# Nanobody design against a DUF2237 protein

The target is a DUF2237 domain-containing protein from Bdelloidea.

Target sequence: MTINGGFVLNGNQSFQNLYGTSLEMCSNSPLTGYFRNGYCATCPDDYGLHTICAQMTQEFLDYTSSQGNDLTTAHPPVFPGLKEGDKWCLCASRWFEAFQVGKAPNIFARATNSANLQQDQINSLLSKAIDMMQH

Starting nanobody, numbered sequentially along the chain: QVQLQESGGGLVEAGGSLRLSCLGSGLISSIRKMGWFRQAPGKEREFVASILTVDDATNYADSVKGRFTISRDNAKNTVYLQMSSLKPEDTAVYYCAGVIFGRGDVWGQGTQVTVSS

This is the structural model for those sequences.
């Protein structure tokens, strides 16, 4: 079994991005993802649903910290701490929390996993996507 | 299939305005999202603005907020980028693009915008 970008997380399945193609890498510097493999892949044990590949803004980092989600403090070796510009696989509920108040960061739809999202959630994410599909 | 053609580029003085148009032809109902990107010489292509076809929700790069407006006219199969308060750093080739879910992007050929100081 091989795990990569949208393929073969459990053998015979692949993840799709918000554009309906294979999930692409979000970031390897910082190294993100629930599995710390650079992809916003998920599994049943990923209760936070770390599927949203977002580019950090200072506004979001400040806001989500005020809501009890401090993403700026490092906890080595498992969490590097984030700064403006970093791409990270965010917990979906935290992204939507910020979206409600107009503080959600832009996302990369090719690297955002569509699993376990309702259509209205997908539309909200697509409104903040700054990438296109590749040809 | 789907083809996109940009128009409206040109030479303009700083502080001026231009409106870019992106005319779609073919099976354009399959496009779920339209956007504008730009590429200056020696630089990577960067996001400028996007609009969803389901509800016309828009997004903008920080560098253009308040100065550029994306809109679309369904009857004419056209997406517009209204550019105001233009700066020399807005000089680039501007590309229109559309997302066809499960298939790929469609891109126009680009239109040059040059902002002189």
């Amino acid at each position: 079994m091989t795990i990569n970008g949208g393929f073969v997380l459990n053998g015979n399945q692949s993840f799709q991005n918000l554009y309906g193609t294979s999930l692409e890498m979000c970031s390897n510097s910082p190294l993100t993802g629930y599995f710390r493999n650079g992809y916003c892949a998920t599994c049943p044990d990923d209760y936070g649903l770390h599927t949203i590949c977002a580019q950090m803004t200072q506004e979001f980092l400040d806001y989500t910290s005020s809501q009890g989600n401090d993403l700026t403090t490092a906890h080595p070796p498992v969490f590097p701490g984030l700064k403006e510009g970093d791409k990270w696989c965010l917990c979906a509920s935290r992204w939507f929390e910020a979206f409600q108040v107009g503080k959600a960061p832009n996302i990369f739809a090719r690297a955002t996993n569509s699993a376990n999202l309702q259509q209205d959630q997908i539309n909200s994410l697509l409104s903040k996507a700054i990438d296109m599909m590749q040809h | 299939q789907v083809q996109l053609q940009e128009s409206g580029g040109g030479l303009v003085e700083a502080g001026g305005s231009l409106r870019l148009s992106c005319l779609g032809s073919g099976l354009i109902s399959s496009i779920r999202k339209m956007g504008w990107f730009r590429q200056a010489p020696g630089k990577e292509r960067e996001f400028v603005a996007s609009i969803l076809t389901v509800d016309d929700a828009t997004n903008y790069a920080d560098s253009v907020k308040g100065r550029f407006t994306i809109s679309r006219d369904n009857a004419k199969n056209t997406v517009y980028l209204q550019m105001s308060s233009l700066k020399p750093e807005d000089t680039a080739v501007y590309y229109c693009a559309g997302v066809i879910f499960g298939r790929g992007d469609v891109w126009g050929q680009g239109t040059q915008v040059t902002v002189s100081s």

Every structure here is a computer prediction, and every effect on binding comes from scoring the modelled interface, with nothing measured.

1. Binder F101, in CDR3, rests against target Y19 and L126. What does the replacement F101W do? The mutant is predicted to bind worse than the starting design, which remains the current lead. It has no reliable placement on the target, so its contacts cannot be read. Tryptophan is still aromatic, but its larger ring system may fit this site less well.

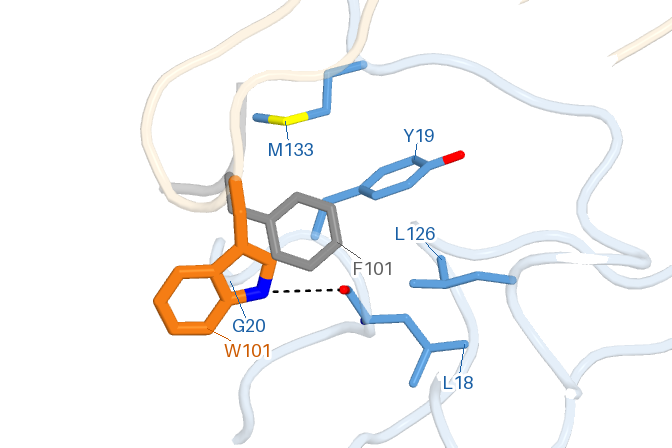
F101W is shown with target L18, Y19, G20, L126 and M133, with the old side chain gray, the new one orange and target residues blue. The close-ups each come from a single predicted structure, whose polar contacts are dashed; a bond that most other predictions lack is treated as absent in the text.

2. In CDR2, binder L52 lies against the target's helical residues N123, L126 and S127. How does L52G compare with the current lead? It underperforms in silico and is dropped, with no convincing bound arrangement found. Glycine removes the side chain and loosens the backbone, which probably costs the loop its hold on the helix.

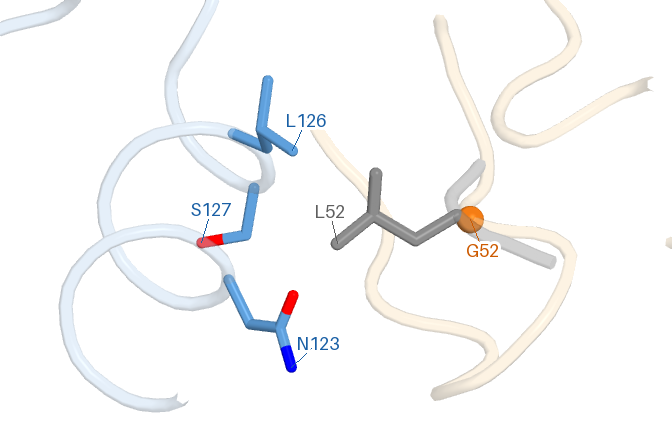
L52G is laid onto the earlier design's pose beside target N123, L126 and S127.

3. Binder D105, in CDR3, contacts target M132 and M133 and hydrogen-bonds to the backbone of M133 and Q134. What follows from D105M? This mutant is inferior by the score, and the starting design stays. Its position on the target is uncertain. In this setting, a long, flexible methionine may give up the polar contacts without settling into useful packing.

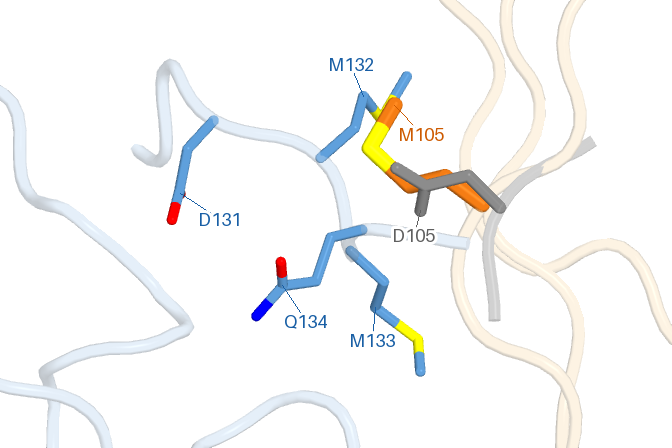
D105M is overlaid on the earlier design's pose near target D131, M132, M133 and Q134.

4. Binder R32, in CDR1, makes no consistent contact with the target. Does R32I matter? The mutant outperforms the starting design in silico and becomes the current lead. I32 only grazes target Y19 and L126, while binder F101 gains contact with target G20 and loses L126. Such light contacts do not fully explain the gain. Removing a mobile, charged side chain near a largely nonpolar patch may help, as may the adjustment in CDR3.

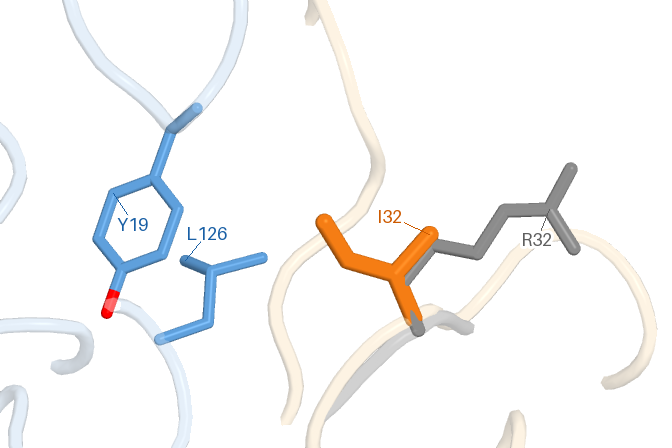
R32I is shown with target Y19 and L126.

5. With R32I in place, what happens when binder L52, which meets target N123, L126 and S127, undergoes the replacement L52N? The mutant is predicted to bind far worse than the current lead and is discarded. No dependable pose emerges. Asparagine is close to leucine in size but polar, suggesting that this part of the helix calls for a nonpolar partner.

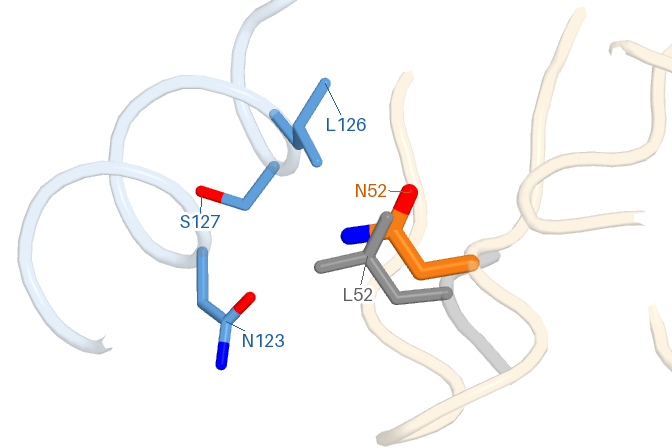
L52N is shown with target N123, L126 and S127.

6. How does L52G fare now that the binder carries R32I, with the leucine still lying against target N123, L126 and S127? It is far inferior to the current lead by the score, and again the binder cannot be placed with confidence. Glycine loses in both backgrounds, which supports the inference that leucine's hydrophobic packing helps anchor CDR2.

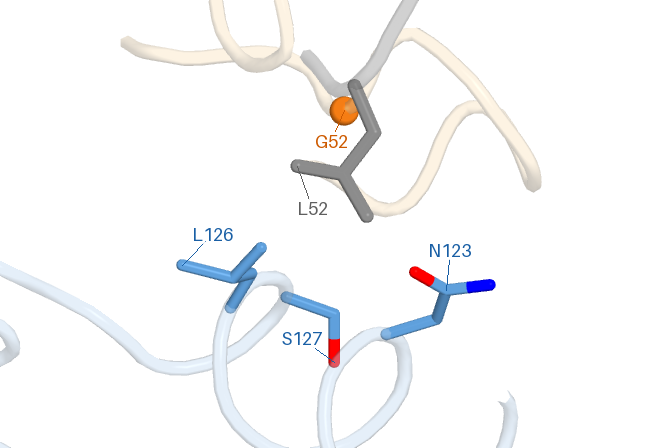
L52G appears beside target N123, L126 and S127.

7. In the current lead, binder D105 touches target M132, M133 and Q134 and hydrogen-bonds to the backbone of M133 and Q134. What is the effect of D105E, which keeps the charge and adds a methylene group? The mutant underperforms in silico and is set aside. E105 retains the hydrogen bonds and the packing against M133, but no longer packs against M132 or Q134. The longer, more flexible side chain may sit less snugly along this target loop.

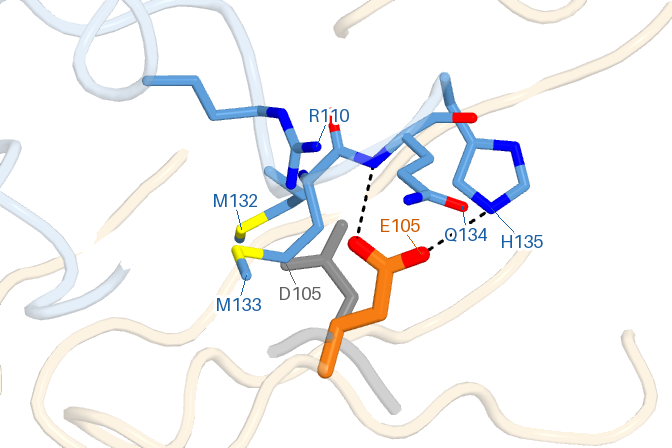
D105E is shown with target R110 and M132 through H135.

8. Binder V54, in CDR2, only brushes target N123. What does V54S change? Predicted binding is worse, so valine stays. S54 brushes the same residue, and the contacts therefore do not explain the loss. One possibility is that the branched valine helps shape the loop that carries binder L52.

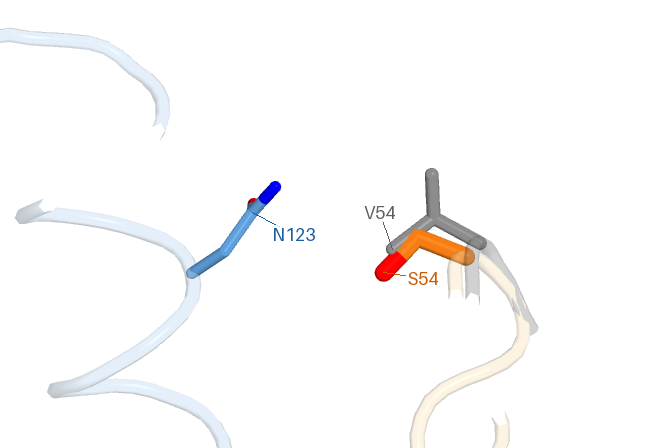
V54S is shown next to target N123.

9. Binder K33, in CDR1, hydrogen-bonds to the backbone of target L126 and A129. How does K33L fare? It is far superior by the score, and the current lead becomes R32I/K33L. L33 nestles against target Y19 and M132, while binder L52 loses its contact with target S127. Leucine plausibly suits the tyrosine ring and the methionine side chain, whereas lysine's hydrogen bonds may not have repaid the cost of taking its charge out of water.

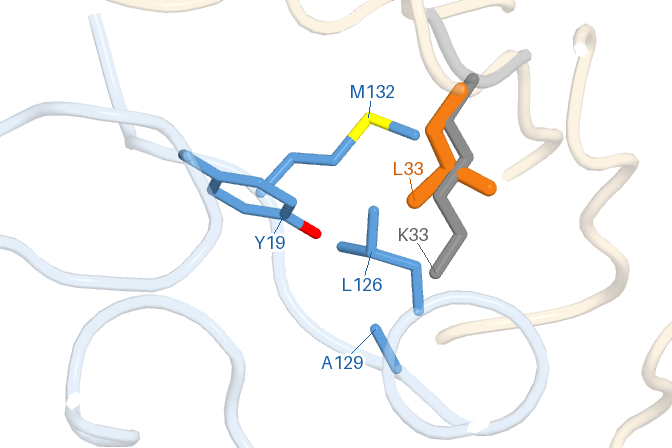
K33L is shown among target Y19, L126, A129 and M132.

10. Binder D105 now contacts target M132 and M133 and hydrogen-bonds to the M133 backbone. What comes of D105N, which keeps the shape and removes the charge? The mutant is about level by the score, so the current lead is unchanged. N105 keeps only the packing against M132. In this background, neither the negative charge nor that hydrogen bond appears essential.

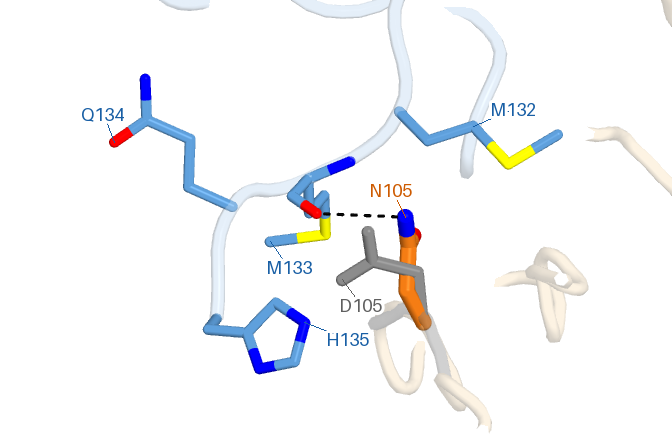
D105N is shown with target M132, M133, Q134 and H135.

11. The ring of binder F101 lies against target Y19 and G20 in the current lead. What does F101P do? The mutant is predicted to bind worse and is not kept. P101 makes only glancing contact with Y19 and none with G20. Proline offers less surface and restricts the backbone. Taken with the tryptophan result, this suggests that phenylalanine's size and shape suit the site.

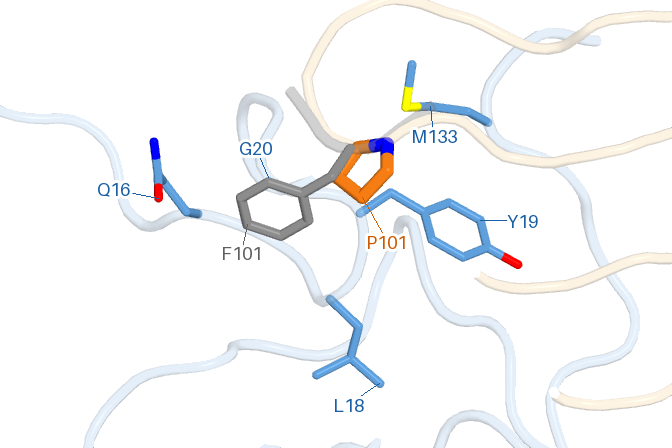
F101P is shown with target Q16, L18, Y19, G20 and M133.

12. What if binder D105, with its packing against target M132 and M133 and its hydrogen bond to the M133 backbone, becomes aromatic through D105F? The mutant performs about the same in silico, and the current lead stands. F105 reaches target Y19, R110, M132, M133 and Q134. Binder F37 also gains contact with target M133, and binder W107 hydrogen-bonds to the backbone of target M132. The wider packing may merely offset the cost of accommodating a bulky ring, so added contacts need not improve a prediction.

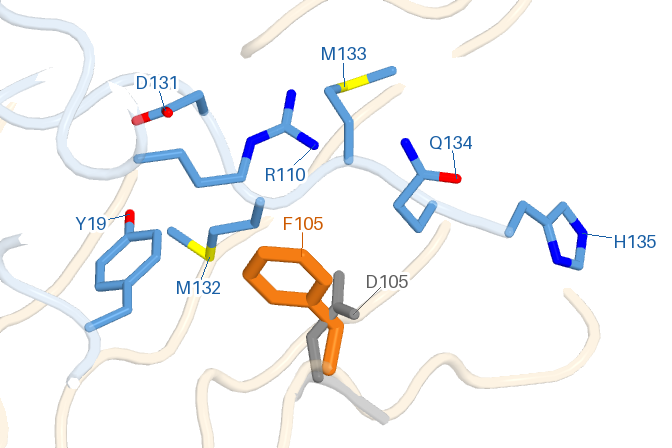
D105F is shown with target Y19, R110 and D131 through H135.

13. Binder G98, in CDR3, has only a faint contact with target M132. How does G98Y compare? It underperforms the current lead by a wide margin in silico and is rejected. Y98 finds no lasting target contact, and binder D105 loses its hydrogen bond to the backbone of target M133. The tyrosine probably disturbs a loop shape that depends on glycine's small size or backbone freedom.

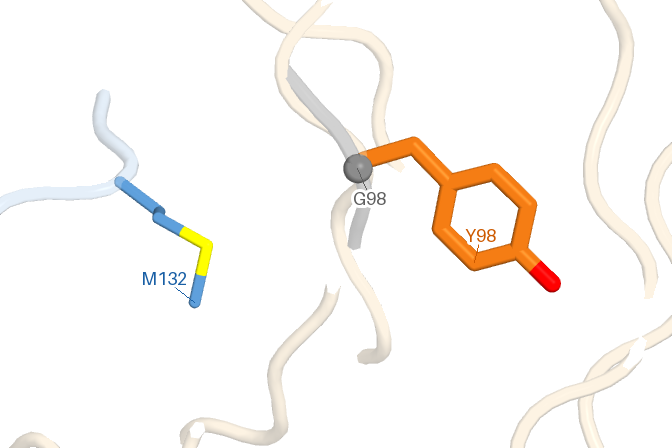
G98Y is shown with target M132.

14. Binder D105 still sits against target M132 and M133, hydrogen-bonded to the M133 backbone. What is the result of D105S? The mutant is predicted to bind better, making R32I/K33L/D105S the current lead. S105 hydrogen-bonds to the backbone of target M132 and Q134 and packs against M132. Serine's short reach may let its hydroxyl meet this backbone more comfortably than the larger side chains can.

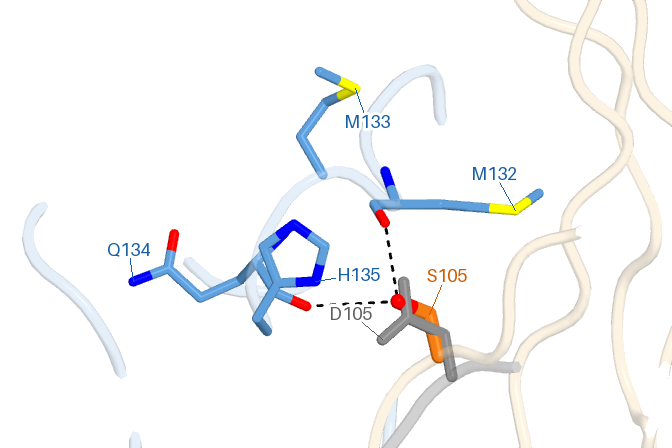
D105S is shown beside target M132, M133, Q134 and H135.

15. Binder V99, in CDR3, presses against target Y19 and M132. What happens with V99R? The mutant is far inferior by the score, and the current lead is retained. No trustworthy bound pose is found. V99 shares its target partners with binder L33, and a long, charged arginine probably both crowds this nonpolar cluster and is costly to bury there.

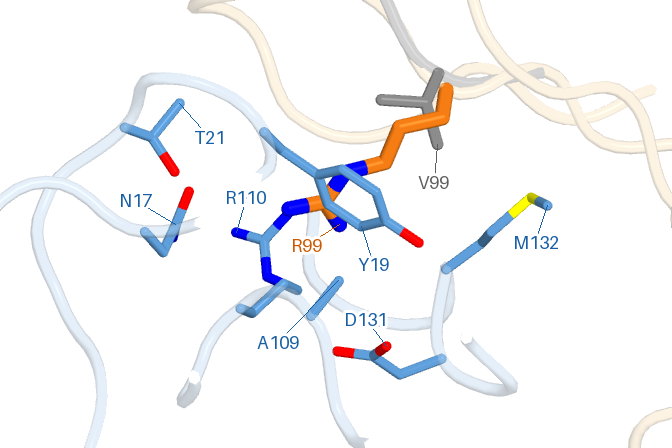
V99R is laid onto the earlier design's pose among target residues including Y19, R110, D131 and M132.

The best design overall is R32I/K33L/D105S. It is predicted to bind far better than the starting nanobody, and its interface is modelled with confidence.

Final sequence: QVQLQESGGGLVEAGGSLRLSCLGSGLISSIILMGWFRQAPGKEREFVASILTVDDATNYADSVKGRFTISRDNAKNTVYLQMSSLKPEDTAVYYCAGVIFGRGSVWGQGTQVTVSS

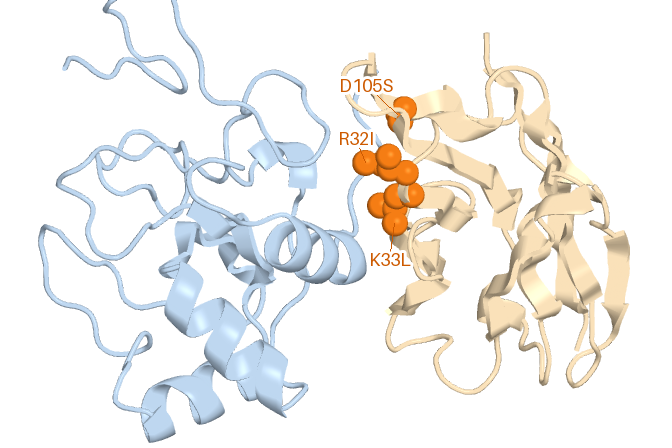
The whole final complex is shown with the target pale blue, the binder pale orange and the side chains that differ from the start as orange spheres.

The predictions favor a binder that surrounds target Y19 and M132 with nonpolar side chains. Binder L33 and V99 touch both residues, and F101 covers target Y19 and G20. Binder L52 adds a hydrophobic contact with the target helix at N123 and L126. At binder position 105, a small hydroxyl that reaches the target backbone does best among the side chains tried. Isoleucine at 32 and valine at 54 are also favored, although their slight contacts leave the reasons uncertain.

Other binder positions support the modelled interface but were never varied. F37, A97 and W107 meet target M132, while F37 and F47 meet target I130. Hydrogen bonds join binder N59 to target N106, binder W107 to the target M132 backbone, and the backbones of binder G102 and target Y19.

The predictions disfavor long, positively charged side chains at binder positions 32, 33 and 99, glycine or asparagine at 52, a bulky ring in place of G98, and tryptophan or proline at 101. Methionine and glutamate at 105 also lose, though both were tried only before K33L. Overall, the modelled target rewards well-fitted nonpolar packing at the center of the site and a short polar side chain beside its C-terminal backbone.